Designing a minibinder against a DUF5348 protein

The target, a DUF5348 domain-containing protein from Alicyclobacillus, posed a problem of mixed chemistry. Its site set aromatic and aliphatic side chains beside charged ones, across strands and loops, so a binder had to cover greasy surface without burying polar groups unpartnered. All structures and binding changes described here were computational predictions, not observations.

Target sequence: MDGGEWLMKGHLEFSPLFGRWYFMNEETECPLHCGYAVELRVGDRYYPGRMEFCDEGWYVILQEDPRRRVSFVLKRKCTYAARLPW

Starting binder sequence: NDKEFIKEVIKGIKEIIEEIEEFRKENPSNKMKNLFFIKVFSKFEKLLKELYKYNPELVEKVAKAYRKFIQKPIEDYDDLKDFLRKVIKILEN

Predicted complex (target, then binder):
């Protein structure tokens, strides 16, 4: 889904008040919820993933296969380059 | 004053509840439902941000309940409406 019709570049930022991540760029501020698709930049590449809350923390699930699950922990004080595929 | 802003926030939340009732009647697709829920969260959070300027302690009380509510997938319109009604009760006290 790289470069989809609704693909927008921006970053993820945490809101301590509401306890959730937002997708942000110059024009939009979009609250993200569990199960929402997001593309996360890790290193020099964007990876498709899904937002998830578990064990008191937020994650992006990069690989859904239960035998090879890959998740990326979102640290509240960091921002992450991201794209919305929707 | 605080009372007037609280009344405006309650009115805004009641309008969101009406929008939810109208939206569900149209049998929306999952994609449309996800976009609609983003709109609901955005409207709700905007109301709270404005109230925060006048009564941050009340907003923090609501936000505490909200943080727990959004820690799971929200797919049920009734759960969303029930949460919003809970917020109205918090704001009325």

The 93-residue binder met the target through helix 2, helix 3 and the following loop. Each round applied one or more swaps to the best design so far.

Round 1 swapped the binder's Arg67 to Gln and Ile70 to Gln, both in helix 3. Arg67 had hydrogen-bonded to the backbone of target Leu17 and touched Phe18 and Gly19, while Ile70 lay against target Arg20 and His33. Predicted binding with these swaps worsened. No reliable pose emerged, and neither swap could be blamed alone.

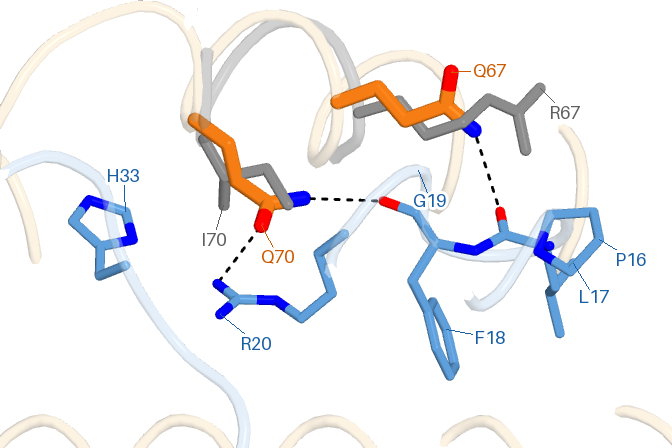
Binder Arg67 to Gln and Ile70 to Gln, with old side chains gray, new ones orange, and target residues, including Leu17, Phe18, Arg20 and His33, blue. In every panel, a dashed line is a polar contact in that particular model; the text goes by what most predictions agree on, which may be fewer bonds.

Round 2 swapped Ile38 to Pro and Glu45 to Asn in helix 2, along with Ile70 to Val. Ile38 had touched target Cys30, Pro31, Tyr36 and Trp86. Glu45 had touched target Phe18, salt-bridged to Arg20 and hydrogen-bonded to Tyr22. These swaps made the binder bind far worse in the prediction. Its placement was uncertain, but proline might have distorted the helix, and neutral asparagine could not keep a salt bridge.

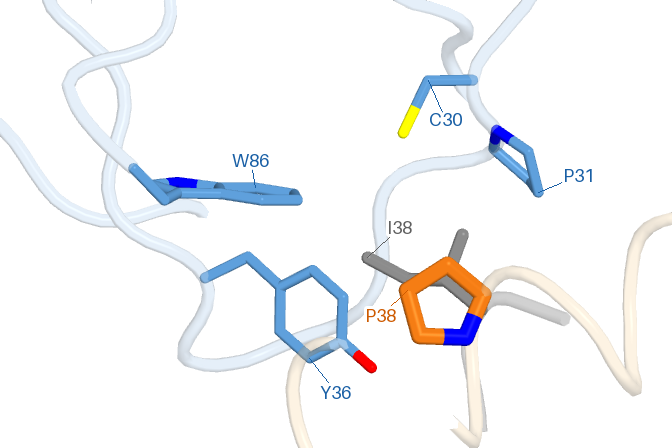
Binder Ile38 to Pro, laid onto the earlier design's pose, near target Cys30, Pro31, Tyr36 and Trp86.

Round 3 swapped Lys49 to His and Ile70 to Phe. Lys49, in helix 2, had touched target Phe18 and paired with Glu29. One would expect this variant to bind far more weakly than the starting design. It found no dependable pose. A lost charge pair or crowding by the ring at position 70 could have contributed.

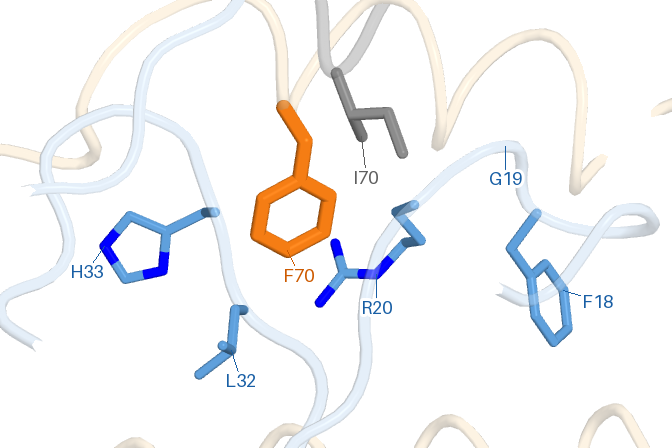
Binder Ile70 to Phe near target Phe18, Arg20 and His33.

Round 4 swapped only Arg67 to Leu, at the binder's contact with target Leu17, Phe18 and Gly19. All told, the variant was predicted to bind far more weakly. Its geometry was unresolved, but leucine's side chain cannot donate a hydrogen bond, which suggested that arginine's reach to the target backbone mattered.

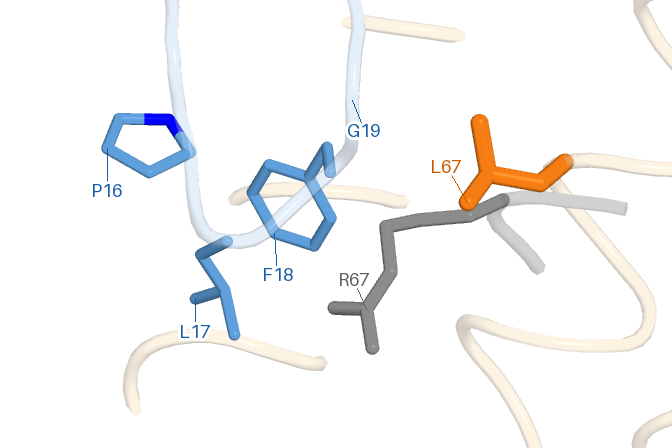
Binder Arg67 to Leu near target Leu17, Phe18 and Gly19.

Round 5 swapped Ile38 to Val, removing one carbon from the side chain facing target Cys30, Pro31, Tyr36 and Trp86. Computed binding improved, and the swap was carried forward. Valine kept all those neighbors except Trp86, and binder Asn34 gained a hydrogen bond to target His33. The smaller nonpolar group perhaps let the helix settle more comfortably.

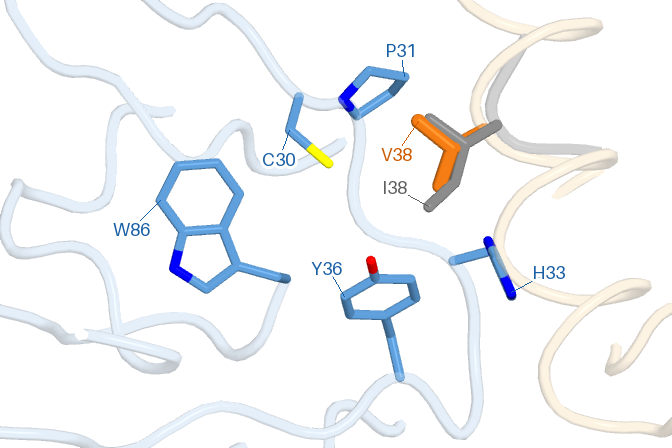
Binder Ile38 to Val near target Cys30, Pro31, Tyr36 and Trp86.

Round 6 swapped Glu45 to Asp and Ala63 to Leu. Glu45 had engaged target Phe18, Arg20 and Tyr22, while Ala63, in helix 3, only grazed target Leu17. The pair made the modelled binder bind better, and both were kept. Aspartate preserved glutamate's partners, and Leu63 rested on target Leu17 and Phe18. Binder Ile70 gained a backbone hydrogen bond with target Cys34, while binder Lys49 lost its salt bridge. Added nonpolar burial was a plausible cause, though neither swap was tested alone.

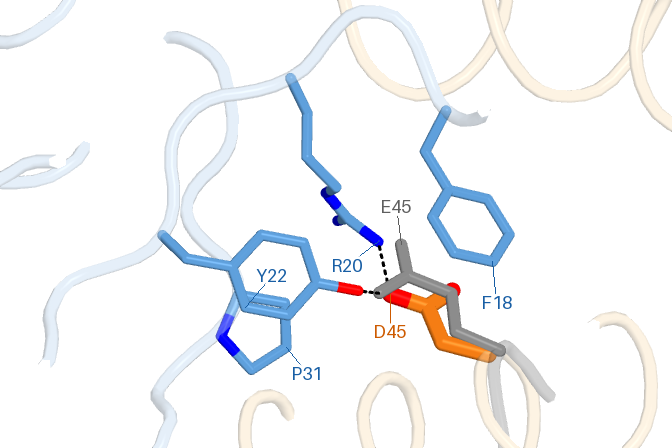
Binder Glu45 to Asp near target Phe18, Arg20 and Tyr22.

Round 7 swapped Phe41 to Leu, Asp45 to Ser and Tyr52 to Thr along helix 2. Phe41 had covered target Pro31 and His33, Asp45 had paired with target Arg20, and Tyr52 had touched target Leu17. One would expect this variant to bind far more weakly than the best design so far. It could not be placed with confidence. Losing the acid and shrinking two aromatic residues probably cost both charge pairing and packing.

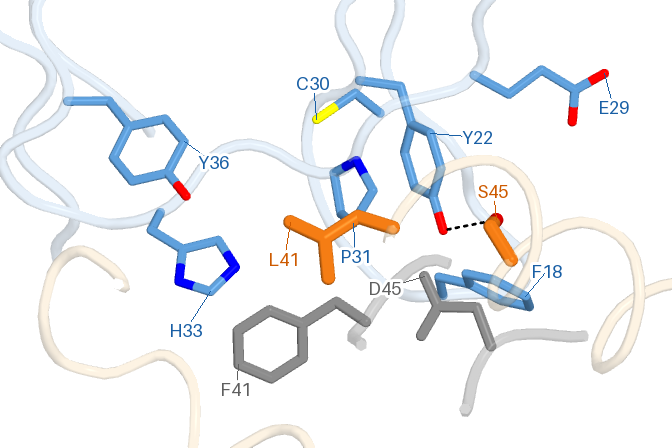
Binder Phe41 to Leu and Asp45 to Ser near target Phe18, Tyr22, Pro31 and His33.

Round 8 swapped Val38 to Asn and Lys72 to Gln. Val38 now touched target Cys30, Tyr36 and Trp86, while Lys72, in the loop, brushed target His33 and Cys34. All told, the variant was computed to bind more weakly. Asn38 kept only Tyr36, and Gln72 grazed only Cys34. A polar amide likely suited the patch around position 38 poorly, although that swap was not isolated.

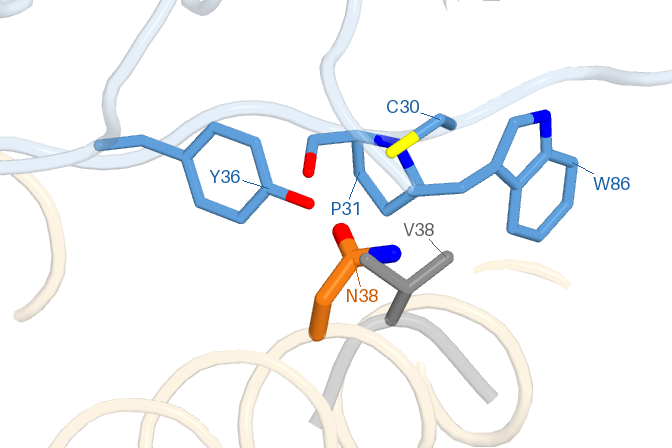
Binder Val38 to Asn near target Cys30, Tyr36 and Trp86.

Round 9 swapped Ser42 to Leu, where helix 2 rested on target Pro31. Predicted binding worsened. Leucine touched target Cys30 instead, while binder Lys31, Val38 and Phe41 lost contact with target Trp86, Cys30 and Pro31, respectively. The extra bulk seemed to shift the helix, at a cost that new contacts farther along did not repay.

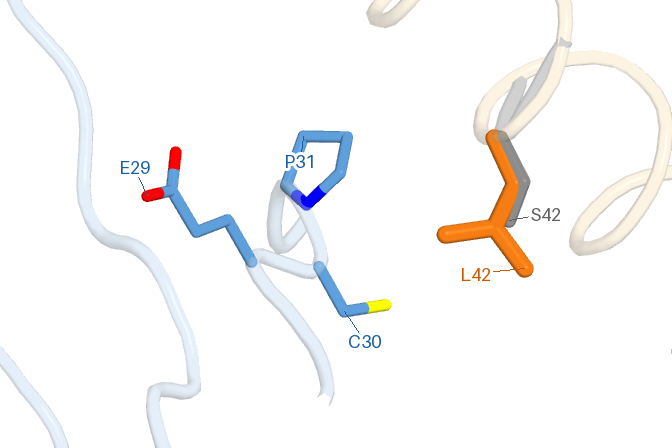
Binder Ser42 to Leu, with the old binder laid onto the new pose, near target Glu29, Cys30 and Pro31.

Round 10 swapped Lys31 to Arg and Phe41 to Ala in helix 2. Lys31 had leaned on target Trp86, and Phe41 on target Pro31 and His33. Together the swaps made the binder bind better in the prediction, and both were retained. Arg31 skimmed target Gly3, Gly4, Pro85 and Trp86, Ala41 still touched target Pro31, and binder Ile70 reached target Trp58. Removing the ring may have eased the fit, but the contacts did not clearly explain the gain.

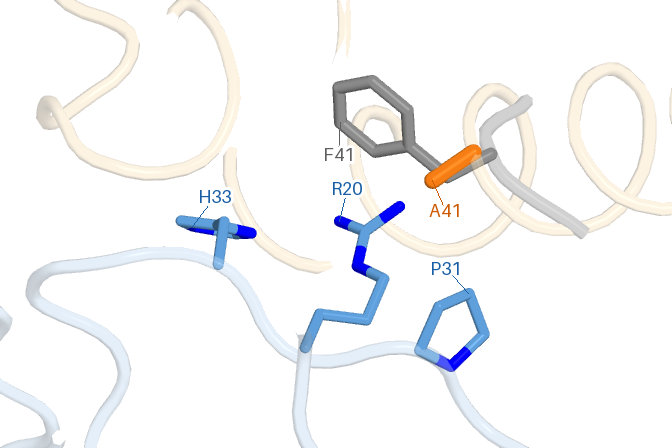
Binder Phe41 to Ala near target Arg20, Pro31 and His33.

Round 11 swapped Leu48 to Glu, Lys49 to Met and Arg67 to Asp. All three had touched target Phe18, and Arg67 also bonded to the target backbone at Leu17. One would expect far weaker binding than with the best design so far. No trustworthy pose resulted, but two new acids beside a phenyl ring would probably have been costly to bury.

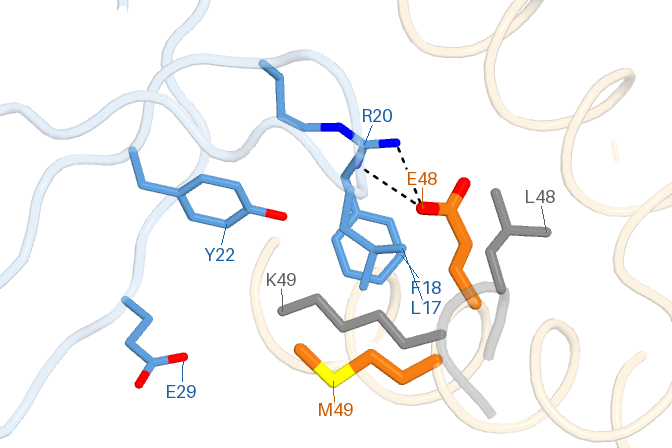
Binder Leu48 to Glu and Lys49 to Met near target Phe18, Tyr22 and Glu29.

Round 12 swapped Leu35 to Phe, Leu48 to Met and Ile70 to Met. On the target, the first had touched Trp86, the second Phe18, and the third Arg20 and Trp58. All told, the variant was predicted to bind far more weakly. Each replacement kept those partners, and although binder Asn34 slipped off target Tyr36, the contacts did not account for so large a drop.

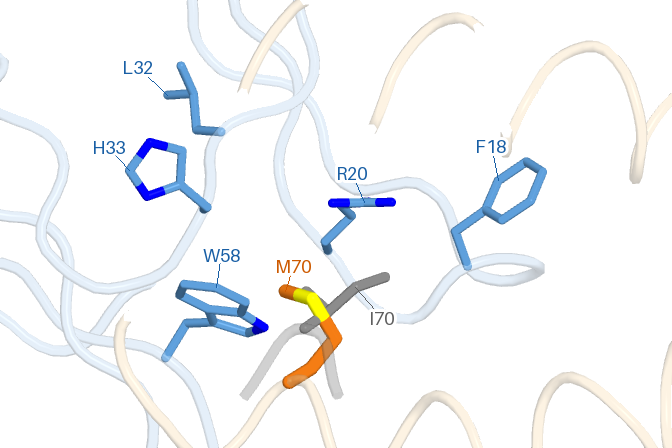
Binder Ile70 to Met near target Arg20, His33 and Trp58.

Round 13 swapped Arg31 to Val, Ala41 to Gly and Ser42 to Lys. Arg31 had brushed both ends of the target chain, and the other two sat against target Pro31. Modelled binding worsened sharply, and the pose was left in doubt. Glycine could have loosened the helix, and lysine could have crowded position 42, as leucine had seemed to.

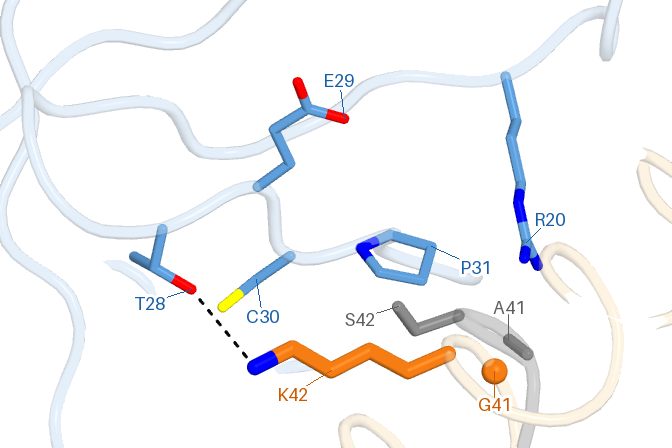
Binder Ala41 to Gly and Ser42 to Lys near target Glu29, Cys30 and Pro31.

Round 14 swapped Tyr66 to Gln and Arg67 to Tyr in helix 3. Both had touched target Phe18, with hydrogen bonds to target Arg20 and the Leu17 backbone, respectively. These swaps were predicted to make the binder bind far worse. Gln66 kept the bond to Arg20, but Tyr67 merely grazed target Phe53. Uncovering Phe18 and losing the backbone bond were likely causes.

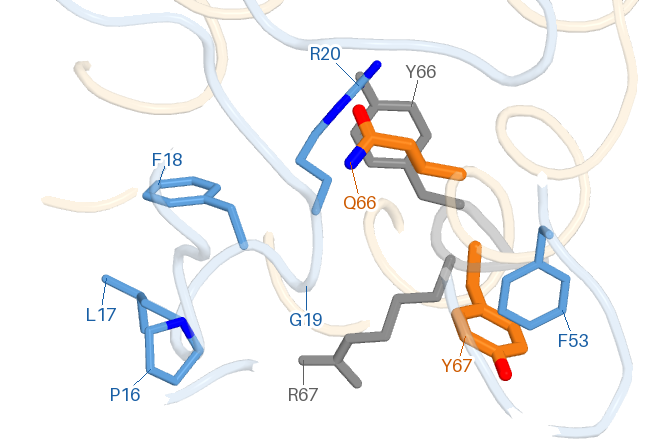
Binder Tyr66 to Gln and Arg67 to Tyr near target Leu17, Phe18, Arg20 and Phe53.

Round 15 swapped Asn1 to Gly, Asn34 to Thr and Leu35 to Arg. Asn1 had no lasting target contact, while in helix 2 Asn34 touched target Tyr36 and Leu35 touched target Trp86. One would expect this variant to bind more tightly than the best design so far, and all three swaps were kept. Thr34 touched both target rings, and Arg35 lay against Trp86 while hydrogen-bonding to its backbone. The backbone of binder Phe69 also gained a hydrogen bond to target His33. Fuller engagement of Trp86 plausibly helped, though no single swap could be credited.

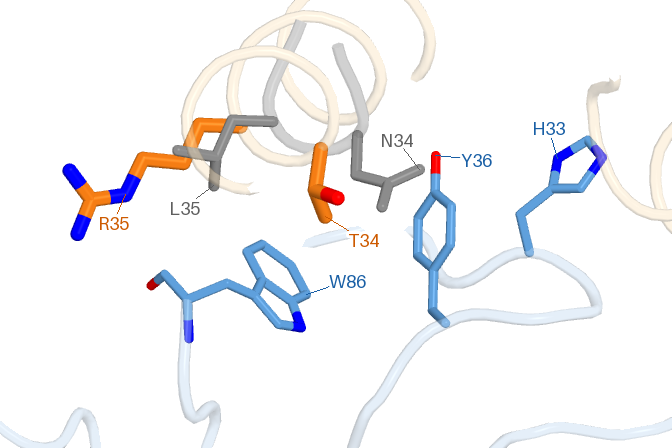
Binder Asn34 to Thr and Leu35 to Arg near target His33, Tyr36 and Trp86.

Round 16 swapped Val38 to Lys and Ile70 to Arg. Val38 had nestled among target Cys30, Tyr36 and Trp86. Ile70 had touched target Arg20, His33 and Trp58, with a backbone hydrogen bond to Cys34. All told, the variant was computed to bind far more weakly. No convincing pose was found. Long cations probably fitted these packing sites badly, and Arg70 may have repelled target Arg20.

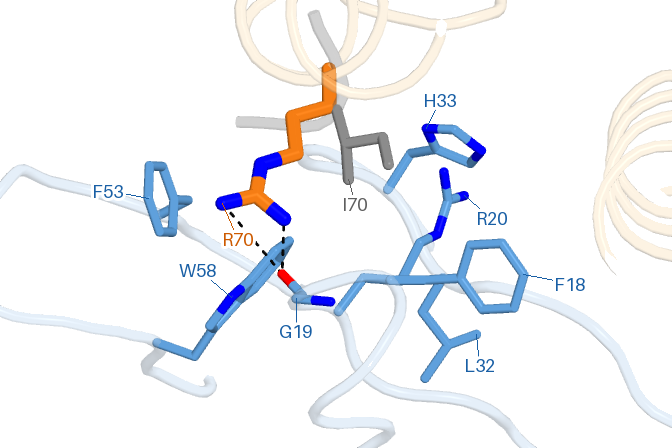
Binder Ile70 to Arg near target Arg20, His33 and Trp58.

The best design overall came from round 15. It had a confidently modelled interface and was predicted to bind far better than the start. It carried Asn1 to Gly, Lys31 to Arg, Asn34 to Thr, Leu35 to Arg, Ile38 to Val, Phe41 to Ala, Glu45 to Asp and Ala63 to Leu.

Final binder sequence: GDKEFIKEVIKGIKEIIEEIEEFRKENPSNRMKTRFFVKVASKFDKLLKELYKYNPELVEKVLKAYRKFIQKPIEDYDDLKDFLRKVIKILEN

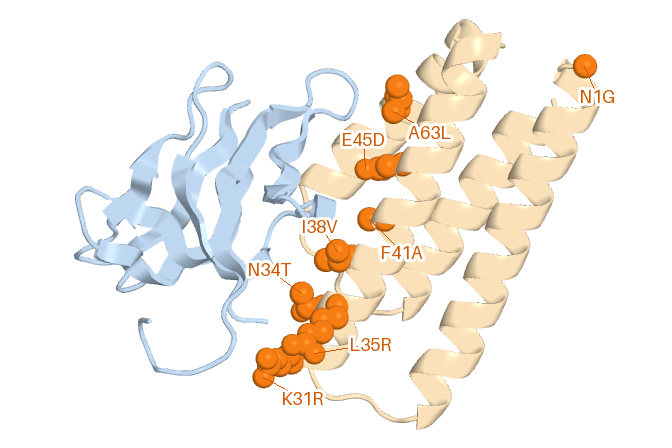
The whole final complex, with the target pale blue, the binder pale orange, and side chains that differ from the start as orange spheres.

The predictions favored a binder that surrounded target Leu17 and Phe18 with nonpolar and aromatic side chains, supplied by Leu48, Tyr52, Leu63 and Tyr66. They also favored polar partners at that patch's edge: arginine at binder position 67 for the target backbone, and an acid at 45 for target Arg20 and Tyr22. Small binder residues, Val38, Ala41 and Ser42, suited the surface around target Cys30 and Pro31, while binder Thr34 and Arg35 engaged target Trp86. Isoleucine was favored at position 70, although its replacements always came with other swaps.

The predictions most directly disfavored leucine at binder positions 42 and 67. Less certainly, because the swaps came in groups, they argued against proline or polar residues at 38, losing the acid at 45, and placing acids at 48 and 67 beside target Phe18.